The target is the bacterial Cys-tRNA(Pro)/Cys-tRNA(Cys) deacylase.

Target sequence: MMVNNVVRFLNAKKVRYKLLESPPVHRSAVDTAKLFNLDPDSVFKTIVMKKNTPGKPILCIVPGSYTADEKKVAALLKEKKVSVVTQNEAERRTKAEAGGISPLALINHGFTMLLDESAELYPEIAISGGQRGMTILIAPHDLIQLTSPIIADIARRTDE

Starting nanobody, numbered sequentially along the chain: QVQLVETGGGLVQAGGSLRLSCVASGGKLSKYDNGWFRQAPGKERDFVAGIPSKSGSTYYQDSVKGRFTISRDNAKNTVYLQMNSLKPEDTAVYYCKALRRGPSPSGDQGSVWGRGTLVTVSS

All structures and binding effects here are model predictions, and experiments might show something different.

## Variant 1: Y59F and L99T

If we substitute Y59F and L99T, does the modelled binder hold the target any differently? Yes, it loses much of its hold. In the parent, CDR2's Y59 hydrogen-bonds to target D39 and rests against Y122 and P123, while CDR3's L99 lies against target E117 and S118. The variant removes a hydroxyl and shortens a nonpolar side chain. It cannot be placed reliably, and either change could be responsible.

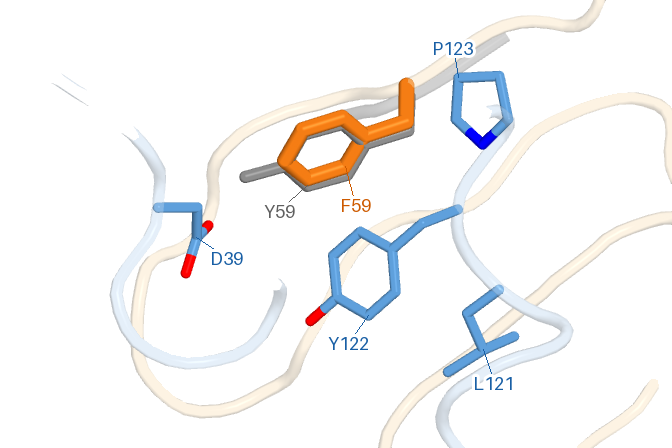
Y59F near target D39, L121, Y122 and P123, with the old side chain gray, the new one orange and target residues blue. Dashes in these pictures mark polar contacts in a single prediction; the text counts only contacts that most of the models share.

## Variant 2: L99V and G102N

Would L99V with G102N help or hurt the predicted interaction? Hurt, badly, leaving no dependable binding geometry. Valine has less reach toward target E117 and S118. Asparagine adds a side chain in CDR3 where glycine's backbone hydrogen-bonds to target K72, and may crowd that approach.

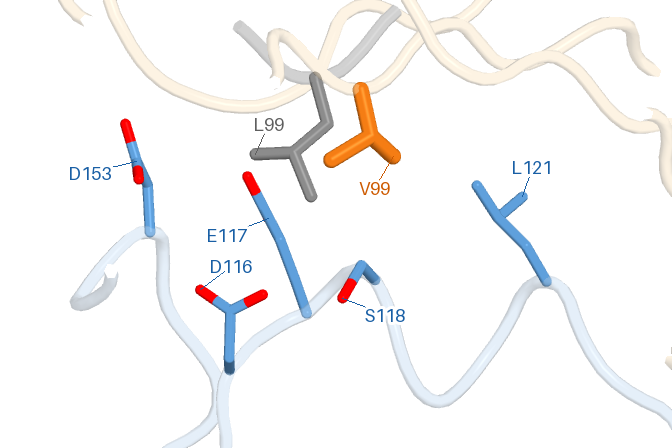
L99V near target D116, E117, S118, L121 and D153.

## Variant 3: K97N

Does K97N raise, lower or preserve predicted binding? It lowers it sharply. The parent's K97, in CDR3, forms salt bridges with target E117 and E120. Asparagine is shorter and neutral, and the complex becomes uncertain, suggesting that these glutamates need a long, positive partner.

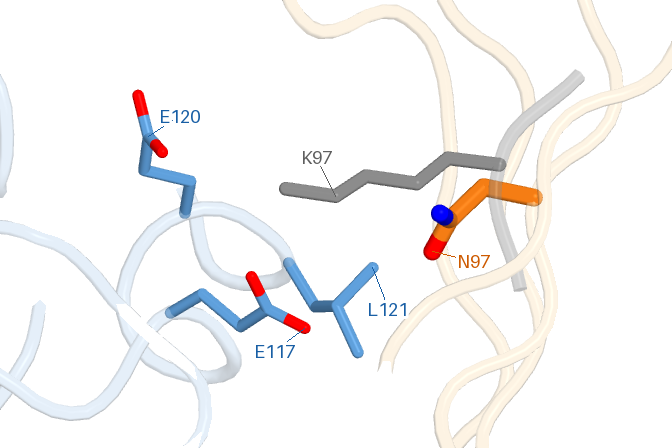
K97N near target E117, E120 and L121.

## Variant 4: G102T and G110S

Is the binder improved by G102T with G110S? It appears not; predicted binding worsens greatly. In CDR3, G110 only grazes target D153, whereas serine sits against it and hydrogen-bonds to E117. But T102 gives up glycine's backbone bond to target K72 and finds no lasting replacement, a loss that may outweigh the gain.

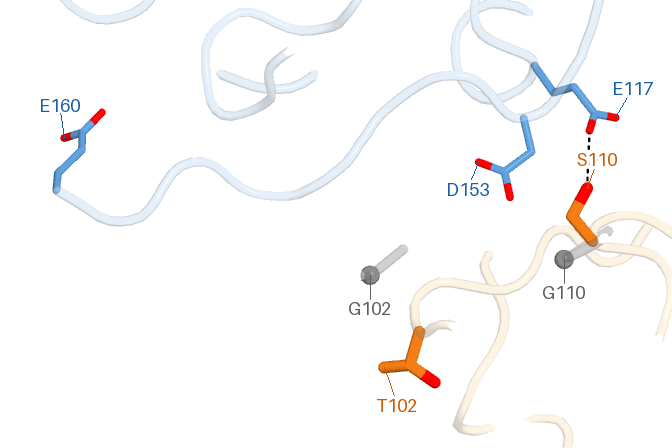
G110S and G102T, with target E117, D153 and E160.

## Variant 5: Y59M

In the model, does Y59M tighten or loosen the complex? It loosens it greatly, and the binder has no clear placement. Flexible methionine offers neither tyrosine's flat ring for target Y122 and P123 nor its hydroxyl for D39, so a hydrophobic side chain alone seems insufficient.

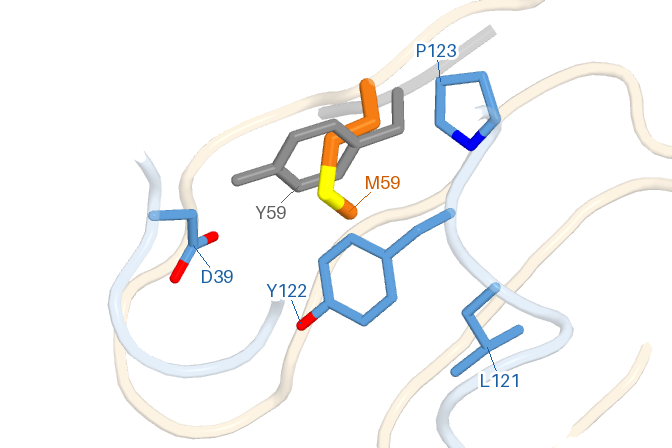
Y59M near target D39, L121, Y122 and P123.

## Variant 6: Y59L and P103D

Is Y59L with P103D worth synthesizing for tighter binding? No, it is predicted to bind far worse, with no settled position. Leucine removes the ring and hydroxyl facing target Y122, P123 and D39. In CDR3, P103 brushes target E160, so aspartate could bring repulsion as well as a floppier loop.

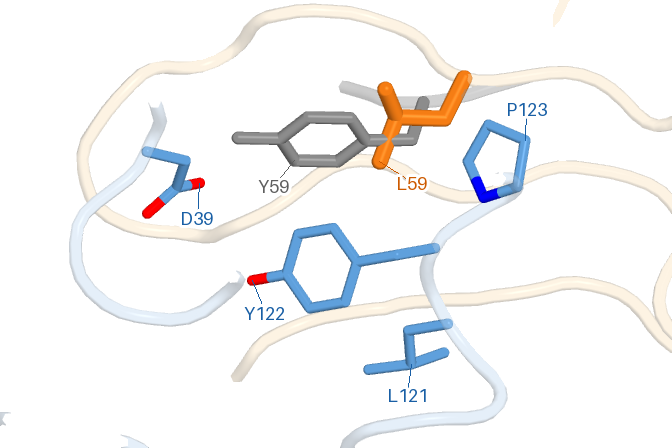
Y59L near target D39, L121, Y122 and P123.

## Variant 7: S55A and Y59W

With S55A and Y59W swapped in, does the predicted grip change? Yes, it weakens drastically, and the complex is unresolved. CDR2's S55 has no persistent target contact to lose. Suspicion therefore falls on tryptophan, which may be too bulky beside target Y122 and P123, though it is not tested alone.

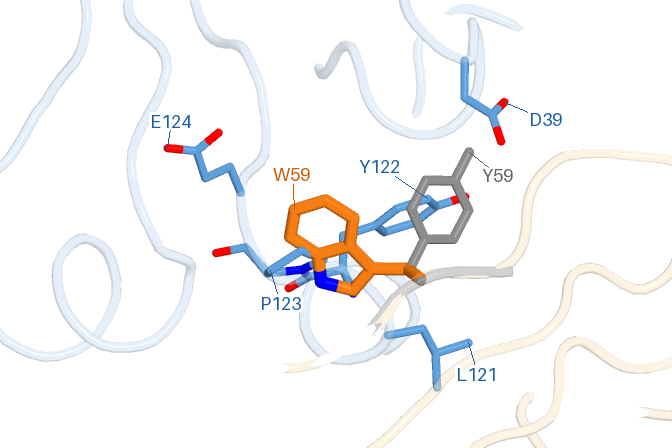
Y59W laid onto the parent's pose, near target D39, L121, Y122, P123 and E124.

## Variant 8: G110D and S111K

Would G110D with S111K help or hurt in the model? Hurt, severely, with no trustworthy placement. Aspartate puts a negative charge near target D153. Lysine might seem suited to target E117, but it replaces CDR3's short S111, which already hydrogen-bonds there. Repulsion and crowding are both plausible.

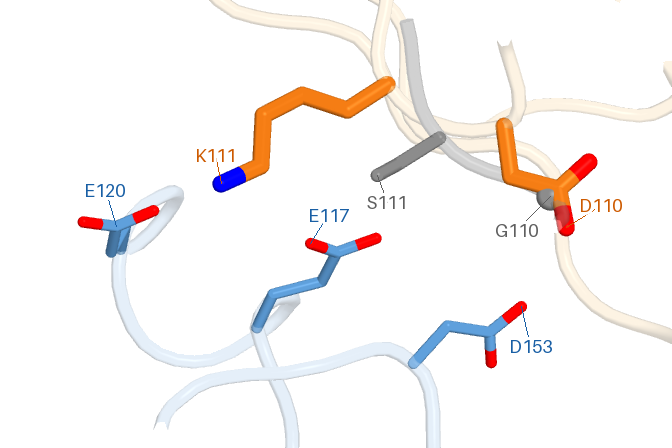
S111K and G110D near target E117, E120 and D153.

## Variant 9: S57P and L99R

Do S57P and L99R raise, lower or preserve computed affinity? They lower it steeply, and the binder's position becomes doubtful. Proline constrains the CDR2 backbone where S57 skims target D39. Arginine complements the nearby acids in charge, but may not fit leucine's place against target E117 and S118.

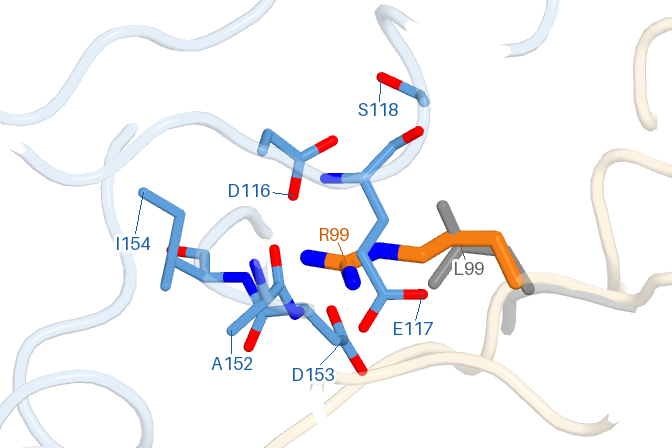
L99R laid onto the parent's pose, near target D116, E117, S118 and D153.

## Variant 10: S111G

Does S111G improve the binder? It appears not; predicted binding worsens, though less drastically than in earlier variants. Glycine still hydrogen-bonds to target E117, through its backbone, but the binder's G102 loses its bond to target K72. Added flexibility may unsettle the rest of CDR3.

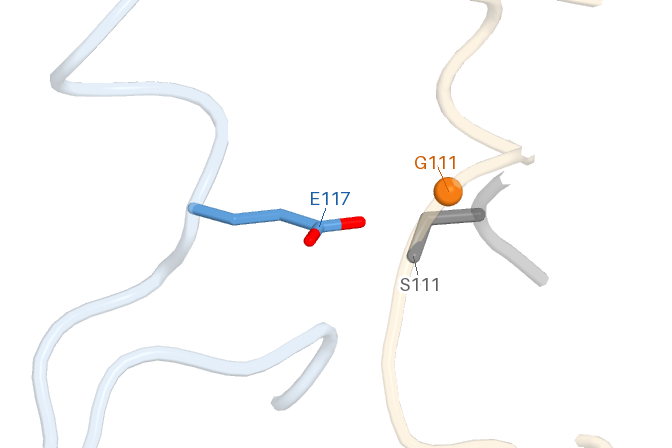
S111G beside target E117.

## Variant 11: S57E and G110S

Do S57E and G110S tighten or loosen the modelled complex? They tighten it, and this variant becomes the parent. Where glycine only grazed target D153, S110 nestles against it and hydrogen-bonds to both D153 and E117. E57 replaces a glancing contact with a like charge near target D39, ordinarily a drawback.

The binder also shifts. Its S53 gains a hydrogen bond to target D39, while Y59 eases away from that residue, K97 loses its bridge to target E117, and G102 loses its bond to target K72. A small hydroxyl between acids is an attractive explanation for the improvement, but neither substitution is tested alone.

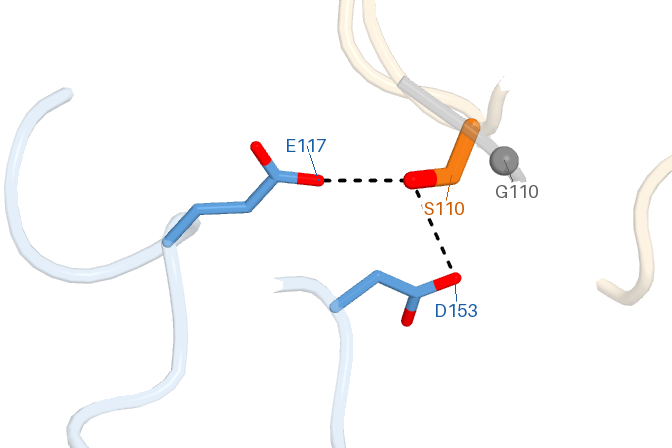
G110S near target E117 and D153.

## Variant 12: Y59F

Is Y59F alone worth making on this parent for tighter binding? No, it is expected to bind far worse, without a reliable placement. Here Y59 rests against target Y122 and P123, which phenylalanine should also manage. The hydroxyl seems to matter, although this parent's contacts do not show why.

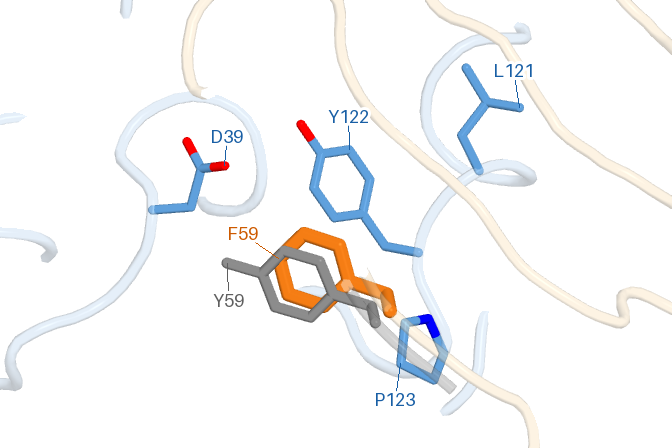
Y59F near target D39, L121, Y122 and P123.

## Variant 13: N34A and R101N

If we introduce N34A and R101N, does the modelled hold change? Yes, it is much weaker. CDR1's position 34 brushes target L121 either way, while CDR3's position 101 trades a light touch on target Y66 for one on R157. The binder's P103 settles against target Y66, A155 and R156, but P52 leaves target L121 and Y122, and S53 loses its bond to D39. Losing arginine's charge may rearrange the interface at CDR2's expense, though N34A could contribute.

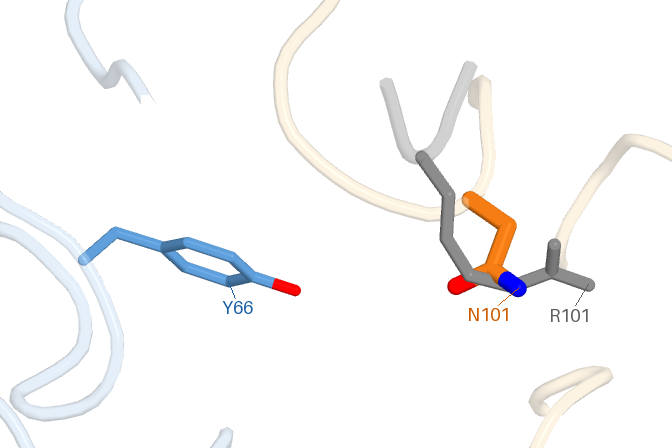
R101N near target Y66.

## Variant 14: D108Y

Would D108Y help or hurt predicted binding? Help, and it is carried into the new parent. Neither aspartate nor tyrosine at this CDR3 position keeps in contact with the target. Instead, the binder's K97 regains its salt bridge to target E117, and R101 bridges to target D116 and D153. Removing a negative charge may free these basic residues or reshape the loop to favor them.

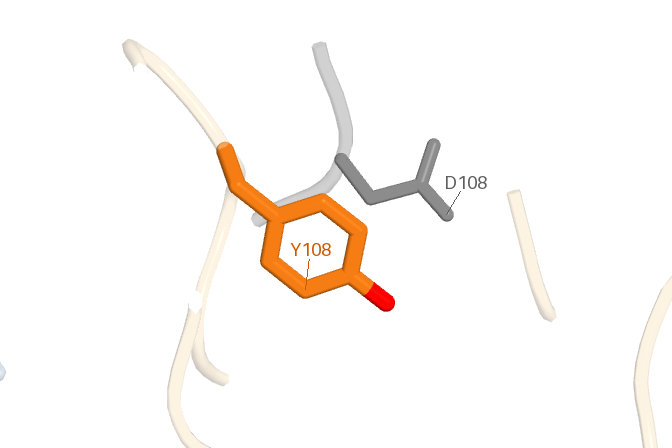
D108Y, with no target residue close enough to be drawn.

## Variant 15: G102V

Does G102V raise, lower or preserve modelled binding? It lowers it greatly, leaving the complex ill-defined. In this parent, G102's backbone hydrogen-bonds to target K72 and D153. As asparagine and threonine also appear in much weaker variants, the loop probably needs glycine's small size or backbone freedom.

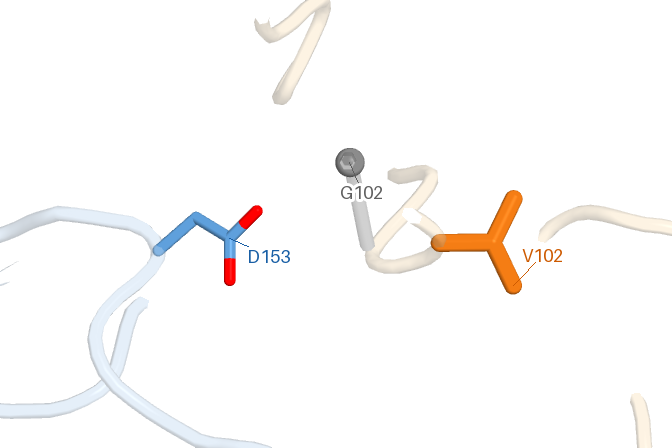
G102V laid onto the parent's pose, near target D153.

## Variant 16: Y59R

Is the binder improved by Y59R? It appears not; computed binding is far worse. Y59 in this parent hydrogen-bonds to target D39 and lies against Y122 and P123. Arginine makes a salt bridge with D39, hydrogen-bonds to Y122 and the L121 backbone, and still leans on Y122, but leaves P123.

Elsewhere, the binder's D33 meets target L121 and R101 bonds to target Y66. However, P52 loses target L121 and Y122, K97 loses target E117, and K54 approaches the like-charged target R157. The new polar bonds apparently cannot replace the fit that tyrosine supports.

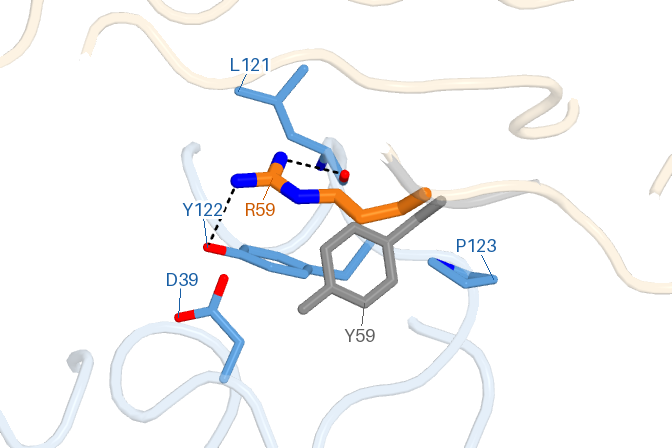
Y59R near target D39, L121, Y122 and P123.

## Variant 17: G35M and S111R

In the model, do G35M and S111R tighten or loosen the complex? They loosen it markedly, with no convincing placement. Methionine adds bulk where CDR1's G35 skims target L121, and arginine replaces the serine bonded to target E117. Either may be too large.

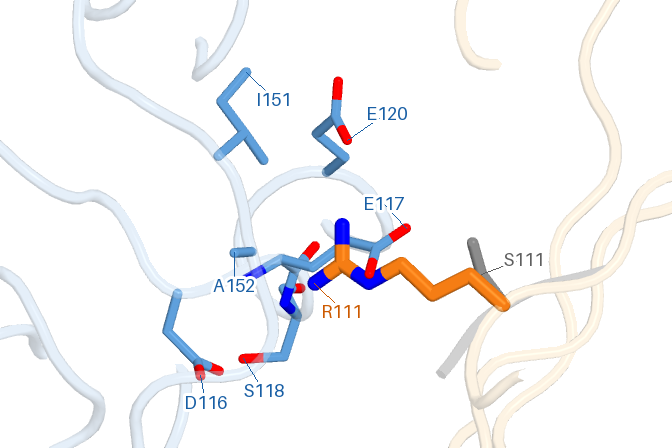
S111R laid onto the parent's pose, near target D116, E117, S118 and E120.

## Variant 18: G102I and P103A

Is G102I with P103A worth synthesizing for a tighter complex? No, it probably binds far worse, and the model cannot position it securely. Isoleucine puts a branched side chain where glycine's backbone bonds to target K72 and D153, echoing G102V. Alanine also removes the rigidity of P103, which lightly touches target K72.

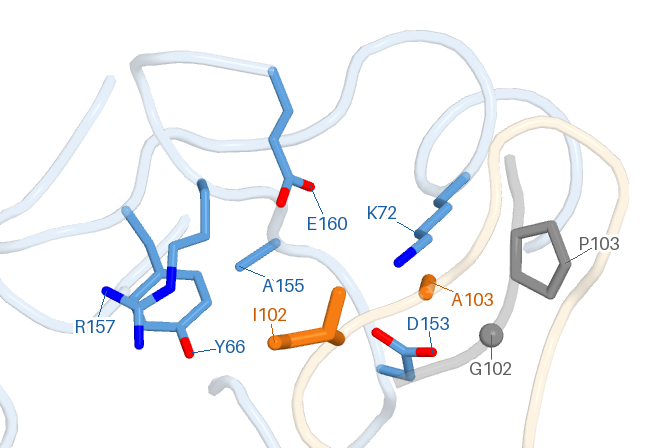
G102I and P103A laid onto the parent's pose, near target Y66, K72, D153 and E160.

## What the target wants

The best design is variant 14, carrying S57E, D108Y and G110S. It is predicted to bind far better than the starting nanobody, with a confidently modelled interface.

Final sequence: QVQLVETGGGLVQAGGSLRLSCVASGGKLSKYDNGWFRQAPGKERDFVAGIPSKSGETYYQDSVKGRFTISRDNAKNTVYLQMNSLKPEDTAVYYCKALRRGPSPSGYQSSVWGRGTLVTVSS

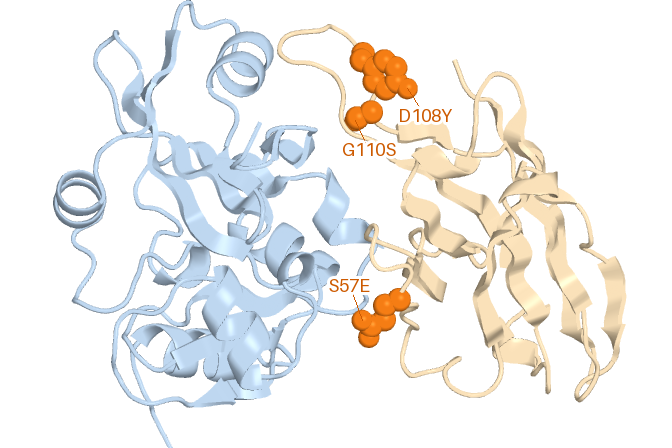
The final complex, with the target pale blue, the binder pale orange and side chains that differ from the start as orange spheres.

The predictions favor aromatic and nonpolar cover for target L121, Y122 and P123, supplied by the binder's framework residues F37 and F47 together with P52, Y59 and L99. Position 59 prefers tyrosine, whose hydroxyl can also reach target D39, over every replacement tried. Leucine is the safest choice at 99, although its replacements all come with a second substitution.

For the target's acidic patch, the predictions favor long, positive side chains at particular places: K97 facing target E117 and E120, and R101 facing target D116 and D153. Small hydroxyls suit the binder's 110 and 111, which both bond to target E117. Glycine at 102 lets the backbone reach target K72 and D153, while the binder's S104 and P105 extend the contact to target D69, K71 and K72. Away from the interface, tyrosine is preferred to aspartate at 108.

The models argue against adding a side chain at 102, removing the charge at 97, or replacing the tyrosine at 59. Extra positive charge is no general remedy for this acidic surface, since variants with lysine or arginine at 111, or arginine at 59 or 99, all have much weaker predicted binding.